Mutating a minibinder against a Bacillales mobile element protein

A tyrosine lay at the center of the binding site, on a strand of the target, a mobile element protein from Bacillales. All structures and binding effects here were computed, and none was tested by experiment.

Target sequence: MISWLSPDPHLELIHVSSSSESDSLLLTVQSTLSSVSCPKCNKITSKIHSRYARIIQDLPVSGQPVELHLLSRKWFCDKADCSVRIFTERYEGISANGRRTFRAEELLRKIAFSTSCLAAEKVAHAAHIPVSHDTLLAIVRRTELNPEVSPFPRFG

Starting binder sequence: QNYYFSKKSKKILEELFKLMKEFLKENGLDKEFSEEEIKDSAVNLAKQYENGGDLEKLFKAQLFQFSPADKEDEEIIEKYVKKLKKFLEEQ

Predicted complex (target, then binder):
């Protein structure tokens, strides 16, 4: 039994495997919901349009990096006067287009701002959340463009 | 959202679409999915690849998602993952 806790109460773990190359836990997850609300009109739909996989980095478990294989779905909105016809389901703790859970990105952001860029990459690898130098630079750049997520106080 | 693919990503999109259709046909699932749905799945994987995603992992997870539990065949999934690997090595 693994001690992984989902960031979304409706995501269920359906398969666990490991990668011998990276020593990562590979967790296949999907939503338990059989219906969702349209983000535009709030009408509930159960009509699935399509499905696609996402690969999401999460926080490590017991010293192993975690990779979520998220089985994502798109749905039809059937309300006749709604401007949205097809929409993607959303999950707590995971952005629409990101490759990391919010909690994993927050940890990487704290690491990126706590030490030099070179040292930050080494710290992230030692903490079992491997990340490239370029990714750390991108996190810093995004935070500077959106100061509301910065781990440091603003100075004018 | 309108998305423009690089020339390389367009070739990858077409291969993903082809392999997904072949996989579904070999598993007797070709009538469960319209070509529009399959193409949309391929487009989403190609978008993720363009943004730095690991296409082989994405594709394997995608084939798993297409297979109902009572019709899944890991051997066939691995066969198609190997076909994608070969295609990518030739690019």
């Amino acid at each position: 039994m693994i001690s992984w806790l989902s960031p979304d109460p409706h995501l269920e773990l359906i398969h666990v495997s490991s990668s011998s190359e990276s020593d990562s836990l590979l967790l296949t997850v999907q939503s338990t919901l059989s219906s969702v609300s349209c983000p535009k009109c709030n009408k509930i739909t159960s009509k699935i349009h399509s499905r696609y996989a996402r690969i999401i980095q999460d926080l490590p478990v017991s010293g192993q990096p975690v990779e979520l294989h998220l089985l994502s779905r798109k749905w039809f909105c059937d309300k006749a006067d709604c401007s949205v016809r097809i929409f993607t389901e959303r999950y707590e703790g995971i952005s629409a287009n990101g490759r990391r859970t919010f909690r994993a990105e927050e940890l990487l952001r704290k690491i990126a701002f706590s030490t030099s860029c070179l040292a930050a990459e080494k710290v992230a690898h030692a903490a079992h959340i491997p990340v490239s130098h370029d990714t750390l630079l991108a996190i810093v750049r995004r935070t500077e463009l959106n100061p509301e997520v910065s781990p440091f106080p603003r100075f004018g | 959202q309108n998305y423009y693919f690089s020339k390389k990503s367009k070739k990858i999109l077409e291969e993903l679409f082809k392999l997904m259709k072949e996989f579904l046909k070999e598993n007797g699932l070709d009538k469960e999915f319209s070509e529009e749905e399959i193409k949309d799945s391929a487009v989403n994987l190609a978008k993720q690849y363009e943004n730095g995603g690991d296409l082989e992992k994405l594709f394997k997870a995608q084939l798993f998602q297409f297979s109902p539990a009572d019709k899944e065949d890991e051997e066939i999934i691995e066969k198609y993952v190997k076909k994608l690997k070969k295609f990518l090595e030739e690019q």

That tyrosine, Tyr52, belonged to a stretch running from His49 to Ile55, with the target's Lys74 and Arg99 also in reach. The binder met this surface mainly with its second and third helices. Each mutant was made from, and compared with, the best design so far, called the incumbent.

The first mutant combined binder mutations Asn44 to Phe, Gly53 to Lys and Leu58 to Asp. Asn44 had rested on target Tyr52, Gly53 had grazed Arg99, and Leu58 had lain against Arg54 and Ile55. The result was a large predicted loss, with no reliable placement of the binder. Replacing a nonpolar contact with a charge, or putting lysine near arginine, could have been costly, but the mutations could not be judged separately.

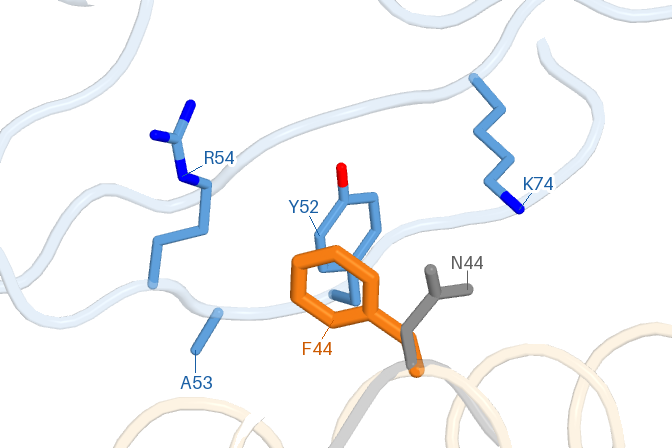
Asn44 to Phe, overlaid on the earlier pose near target Tyr52, Ala53, Arg54 and Lys74, with the old side chain gray, the new one orange and the target blue. These views use one predicted model apiece and draw its polar contacts as dashes; the text counts only contacts that most of the models share.

Ala69 to Lys altered a binder loop residue that had made no consistent contact with the target. This mutant outperformed in silico and became the incumbent. The lysine only brushed target Gln30, too little to explain the gain.

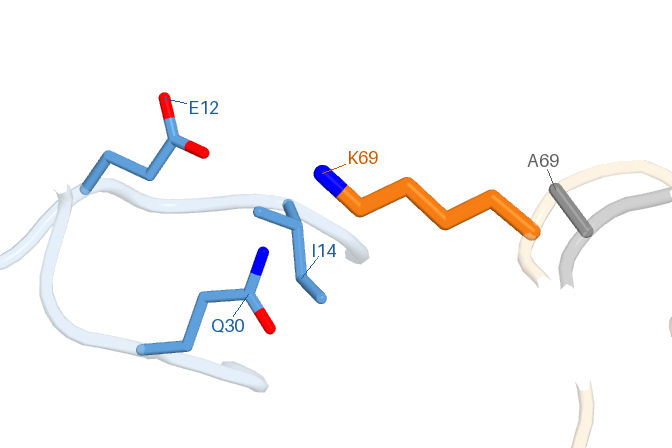
Ala69 to Lys, with target Glu12, Ile14 and Gln30.

Gln62 to Gly removed a third-helix side chain from a residue that had hydrogen-bonded to the backbone of target Arg51 and Ala53 and leaned on Tyr52. The predicted effect was negative. Glycine hardly reached Ala53, and binder Asp40 stopped packing against target Lys74. Losing the bonds to the strand was the likely cost.

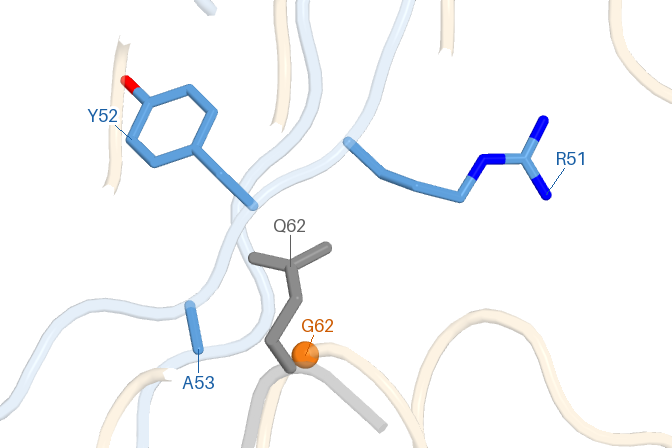
Gln62 to Gly, with target Arg51, Tyr52 and Ala53.

Gln65 to Tyr came next, also in the third helix. The glutamine had touched target Arg51, Tyr52 and Leu71 and bonded to the backbone of Tyr52 and Ser72. The mutant was predicted to bind more tightly and took over as incumbent, keeping Lys69. Tyrosine retained the packing, extended it to Ser72 and bonded to the backbone of Leu71 and Ser72, although binder Phe64 left Leu71. The broad ring probably covered this patch better.

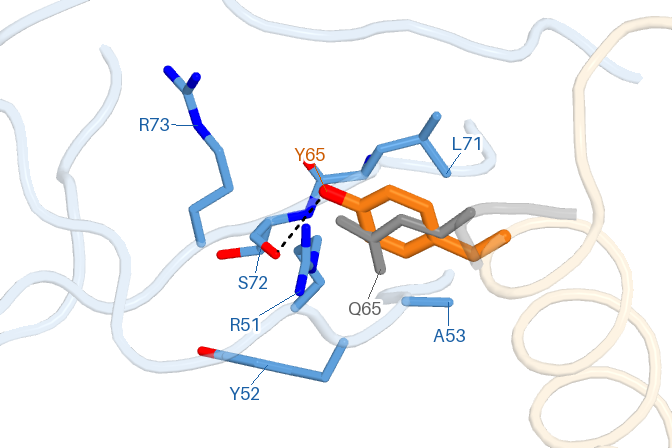
Gln65 to Tyr, with target Arg51 to Ala53 and Leu71 to Arg73.

Gln62 to Glu put an acid of similar shape in place of the amide bonded to the backbone of target Arg51 and Ala53. By the model, this mutant was far less likely to bind. Glutamate kept Tyr52 and the Ala53 bond but lost the Arg51 bond, and binder Tyr65 lost its bond to Ser72. An amide both donates and accepts hydrogen bonds, whereas a carboxylate only accepts, so it probably left the strand unsatisfied while partly burying a charge.

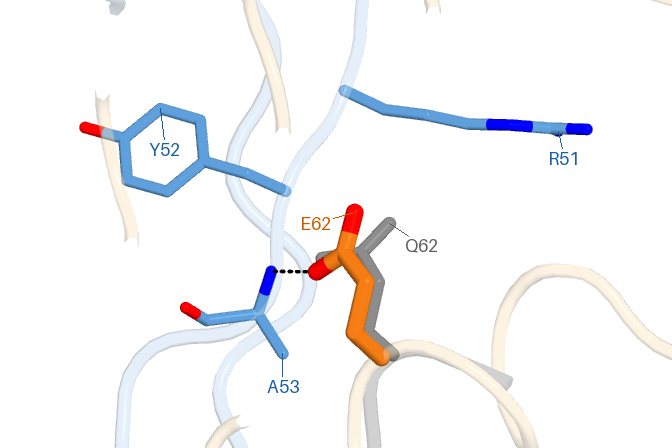
Gln62 to Glu, with target Arg51, Tyr52 and Ala53.

In the second helix, Glu36 to Gln neutralized a residue that had hydrogen-bonded to target His49. Predicted binding was essentially unchanged, and the incumbent stayed. Glutamine made no lasting contact, while binder Asp40 switched its bond from Ser50 to His49, perhaps compensating.

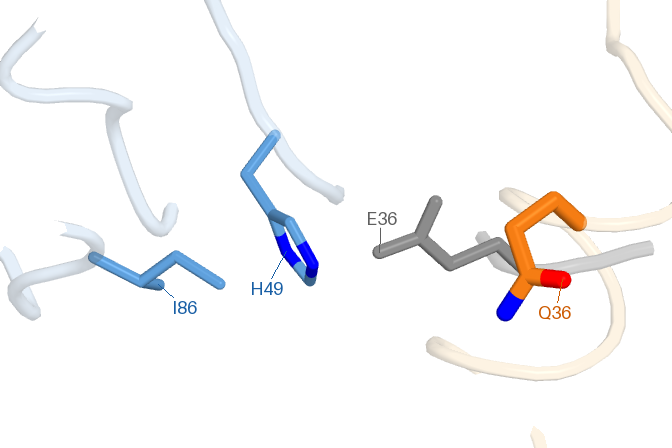
Glu36 to Gln, with target His49 and Ile86.

Glu37 to Lys reversed the neighboring charge. The glutamate had lain against target Ser50 and held Arg51 through a backbone hydrogen bond and a salt bridge. The mutant underperformed in silico. Lysine turned to His49, touching it and bonding to its backbone, and binder Glu36 lost its own bond there. Giving up the charge pairing with Arg51 was the likely reason.

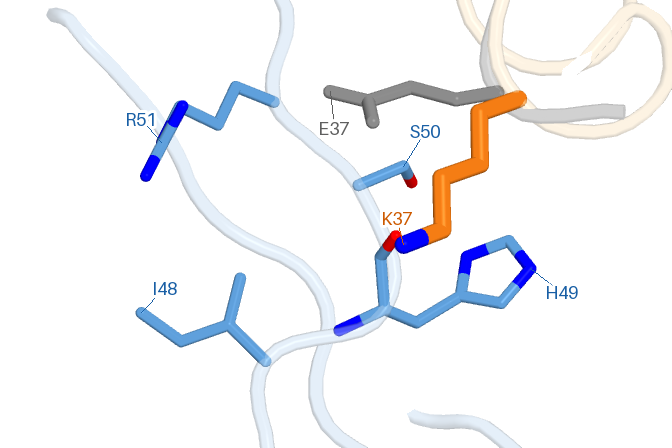
Glu37 to Lys, with target Ile48, His49, Ser50 and Arg51.

Asn51 to Asp changed a binder residue whose backbone had hydrogen-bonded to target Arg99. There was no clear predicted gain or loss, so it was not kept. The bond survived, as might be expected of one made by the main chain, and the added charge formed no salt bridge with Arg99.

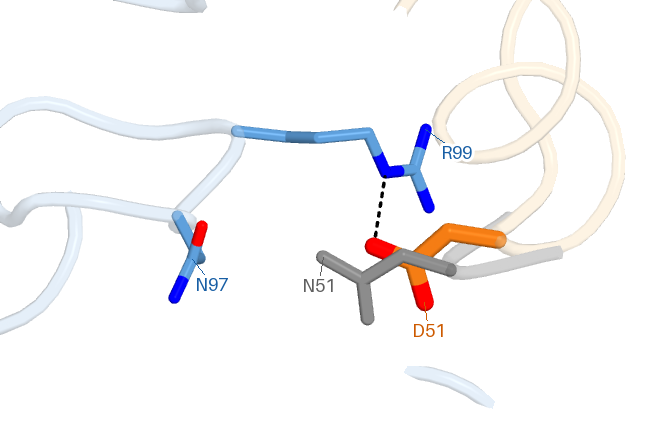
Asn51 to Asp, with target Asn97 and Arg99.

Another mutant joined Asn44 to Glu, Tyr65 to Gln and Glu75 to Lys. Asn44 had touched target Tyr52, Tyr65 had covered Arg51, Tyr52, Leu71 and Ser72, and Glu75 had no regular partner. The predicted effect was neutral, leaving the incumbent in place. Glu44 kept Tyr52 and added a salt bridge to Lys74, Gln65 bonded to the backbone of Tyr52, Ala53 and Ser72, and Lys75 found no partner. The salt bridge may have offset losing the ring, though it was not tested alone.

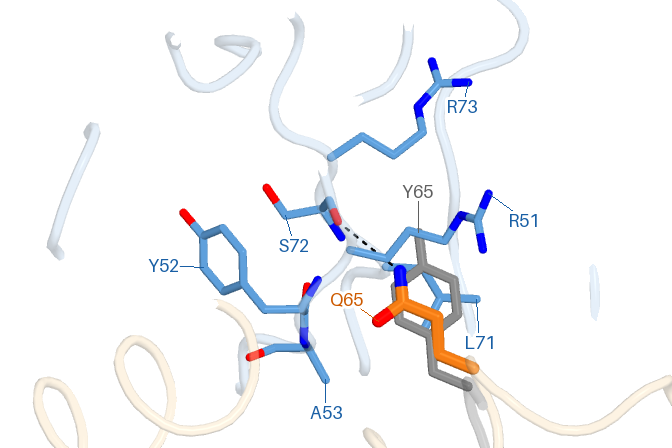
Tyr65 to Gln, with target Arg51 to Ala53 and Leu71 to Arg73.

Gln62 to Phe set an aromatic ring where the amide had touched target Tyr52 and bonded to the backbone on either side. A large predicted loss followed. The ring only skimmed Arg51, Tyr52 and Ala53, and binder Asp40 came away from Ser50. Phenylalanine could not replace the hydrogen bonds, and its bulk may have made it more disruptive than glycine.

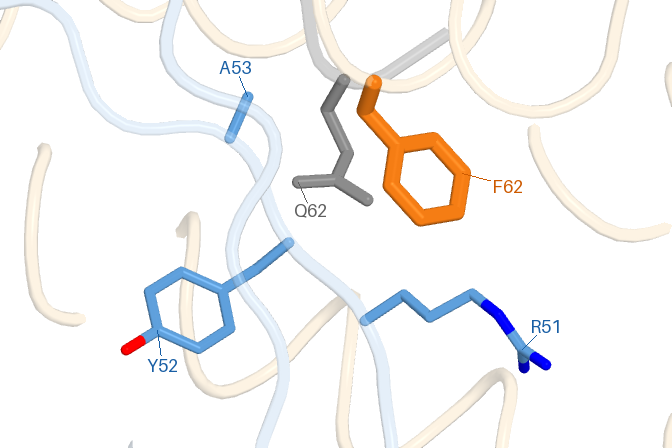
Gln62 to Phe, with target Arg51, Tyr52 and Ala53.

Ala61 to Tyr enlarged a small third-helix residue that had sat against target His69. The mutant was predicted to bind more weakly. Tyrosine still touched His69 and even hydrogen-bonded to it, so the contacts did not account for the loss, though the ring may have been too large for the space.

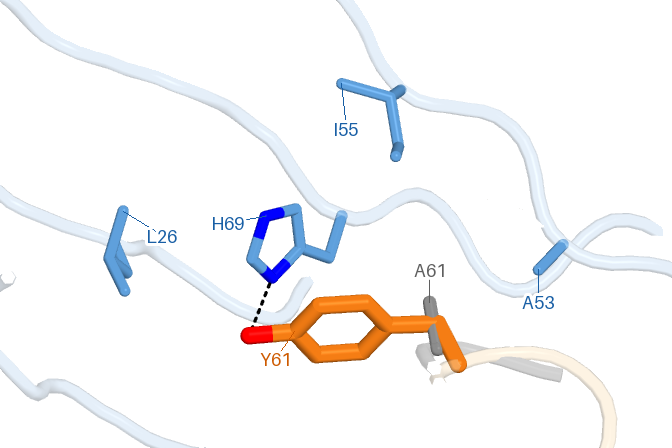
Ala61 to Tyr, with target Leu26, Ala53, Ile55 and His69.

Gln48 to Lys replaced a second-helix residue that had bonded to the backbone of target Ala53 and lain along Arg54. The predicted effect was strongly negative, and the model found no dependable arrangement for the complex. Lysine probably could not reproduce the amide's bond, and it would have brought positive charge close to Arg54.

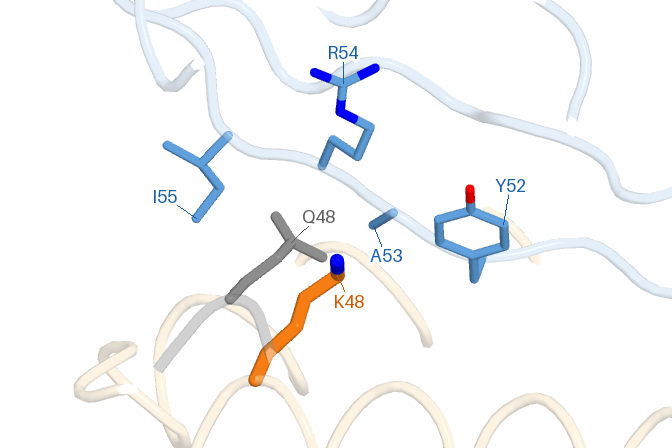
Gln48 to Lys, with target Tyr52, Ala53, Arg54 and Ile55.

Tyr65 to Phe took the hydroxyl from the residue that had covered target Arg51 and Tyr52 and bonded to the backbone of Leu71 and Ser72. It performed about as well as the incumbent in silico and was not adopted. Without those bonds, the ring settled against Thr28, Ala53, Leu70 and Leu71. Aromatic packing therefore seemed to matter more here than the hydroxyl.

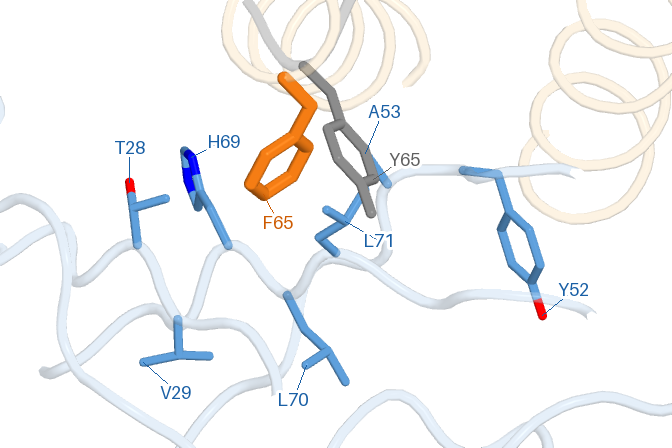
Tyr65 to Phe, with target Thr28, Val29, Tyr52, Ala53 and His69 to Leu71.

Leu58 to Lys, Gln62 to Asn and Tyr65 to Phe were then made together. The original residues had contacted, respectively, target Arg54 and Ile55, the strand from Arg51 to Ala53, and the patch around Leu71. The model rated this mutant much less likely to bind and could not place it with confidence. Since Phe65 had been tolerated alone, suspicion fell on the charge at 58, the shorter amide at 62, or both.

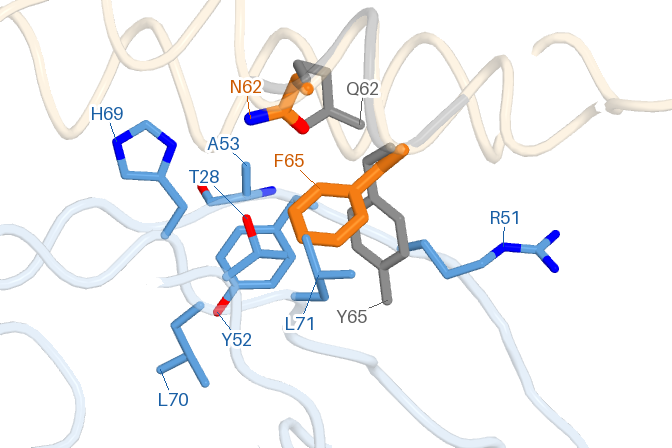
Tyr65 to Phe and Gln62 to Asn, overlaid on the earlier pose near target Thr28, Arg51 to Ala53 and His69 to Leu71.

Glu36 to Met exchanged the acid bonded to target His49 for a nonpolar side chain. This brought a predicted loss. Methionine lay against His49 without bonding, and binder Tyr65 lost its bond to Ser72. Because glutamine had also dropped the His49 bond without penalty, the position may simply have preferred a polar residue.

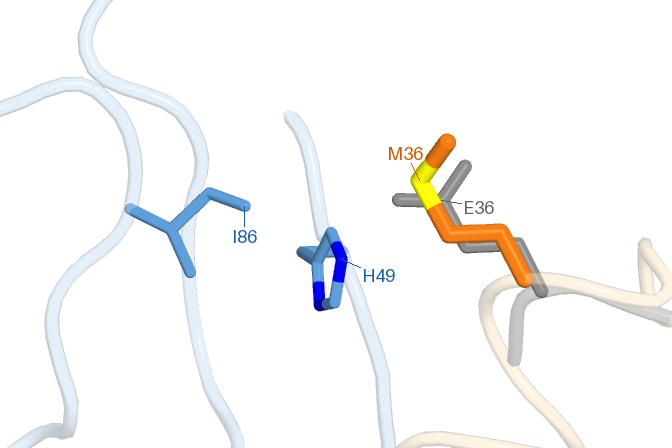
Glu36 to Met, with target His49 and Ile86.

Gln48 to Asn shortened, by one carbon, the residue that had reached target Arg54 and the backbone of Ala53. The mutant underperformed by a wide margin in silico. Asparagine scarcely touched Ala53, and a new bond from binder Asn44 to target Lys74 did not make up for it. Together with the lysine result, this suggested a need for both the amide and its reach.

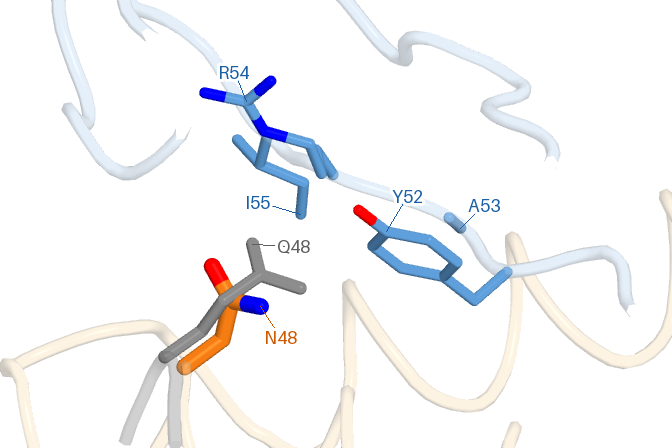
Gln48 to Asn, with target Tyr52, Ala53, Arg54 and Ile55.

Asn44 to Glu, Gly53 to Glu and Ala61 to Thr were combined at binder positions that had touched target Tyr52, Arg99 (faintly) and His69, respectively. The mutant gave a predicted gain and became the incumbent. Glu44 formed a salt bridge with Lys74, while Glu53 formed one with Arg99 and lay against Ile55. Thr61 fitted against Ala53 and hydrogen-bonded to His69, and binder Glu36 picked up target Arg85. Better charge matching and a compact polar residue at 61 plausibly helped, but no single mutation could be credited.

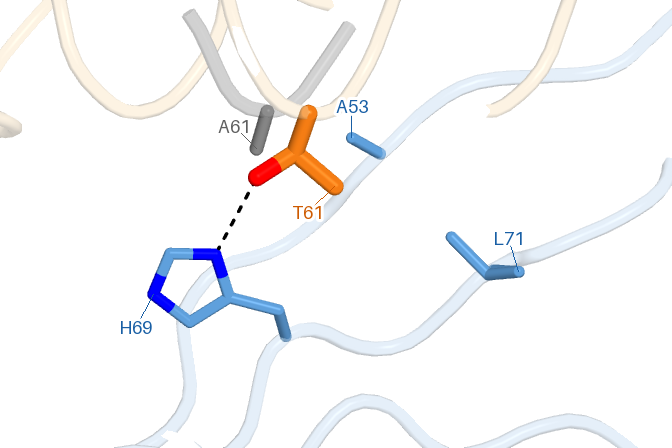
Ala61 to Thr, with target Ala53, His69 and Leu71.

Glu53 to Asp shortened the binder loop acid that had paired with target Arg99 and touched Ile55. The predicted effect was negligible, and Glu53 was retained. Aspartate kept the salt bridge and rested on Arg99 instead of Ile55, suggesting that either length could serve.

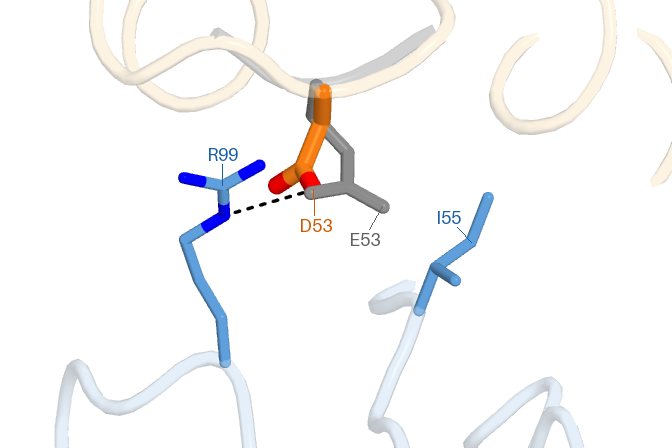
Glu53 to Asp, with target Ile55 and Arg99.

The best design overall carried Asn44 to Glu, Gly53 to Glu, Ala61 to Thr, Gln65 to Tyr and Ala69 to Lys. It was predicted to bind much more tightly than the starting binder, with a confidently modeled interface.

Final binder sequence: QNYYFSKKSKKILEELFKLMKEFLKENGLDKEFSEEEIKDSAVELAKQYENGEDLEKLFKTQLFYFSPKDKEDEEIIEKYVKKLKKFLEEQ

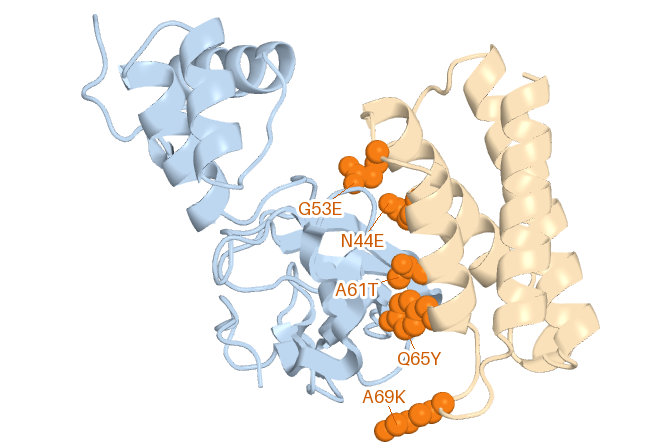
The whole final complex, with the target pale blue, the binder pale orange and side chains that differ from the start as orange spheres.

Above all, the predictions favored glutamines at binder positions 48 and 62, hydrogen-bonded to the target backbone at Arg51 and Ala53. Every mutant that replaced either one lost ground. They also favored an aromatic ring at 65 near target Leu71, and an acid at 37 facing Arg51. Acids at 44 and 53, paired with target Lys74 and Arg99, and threonine at 61 beside His69 were supported as a group. Lys69 helped for no evident reason, and binder position 51 accepted either asparagine or aspartate.

The changes to avoid, by the model, were any alteration of the two glutamines, lysine at 37, methionine at 36 and a bulky ring at 61. Leu58, against target Arg54 and Ile55, seemed best left nonpolar, although its charged replacements were tested only alongside other mutations. Overall, the modeled site preferred well-placed amides along its strand backbone, with acids meeting the positive charges around them.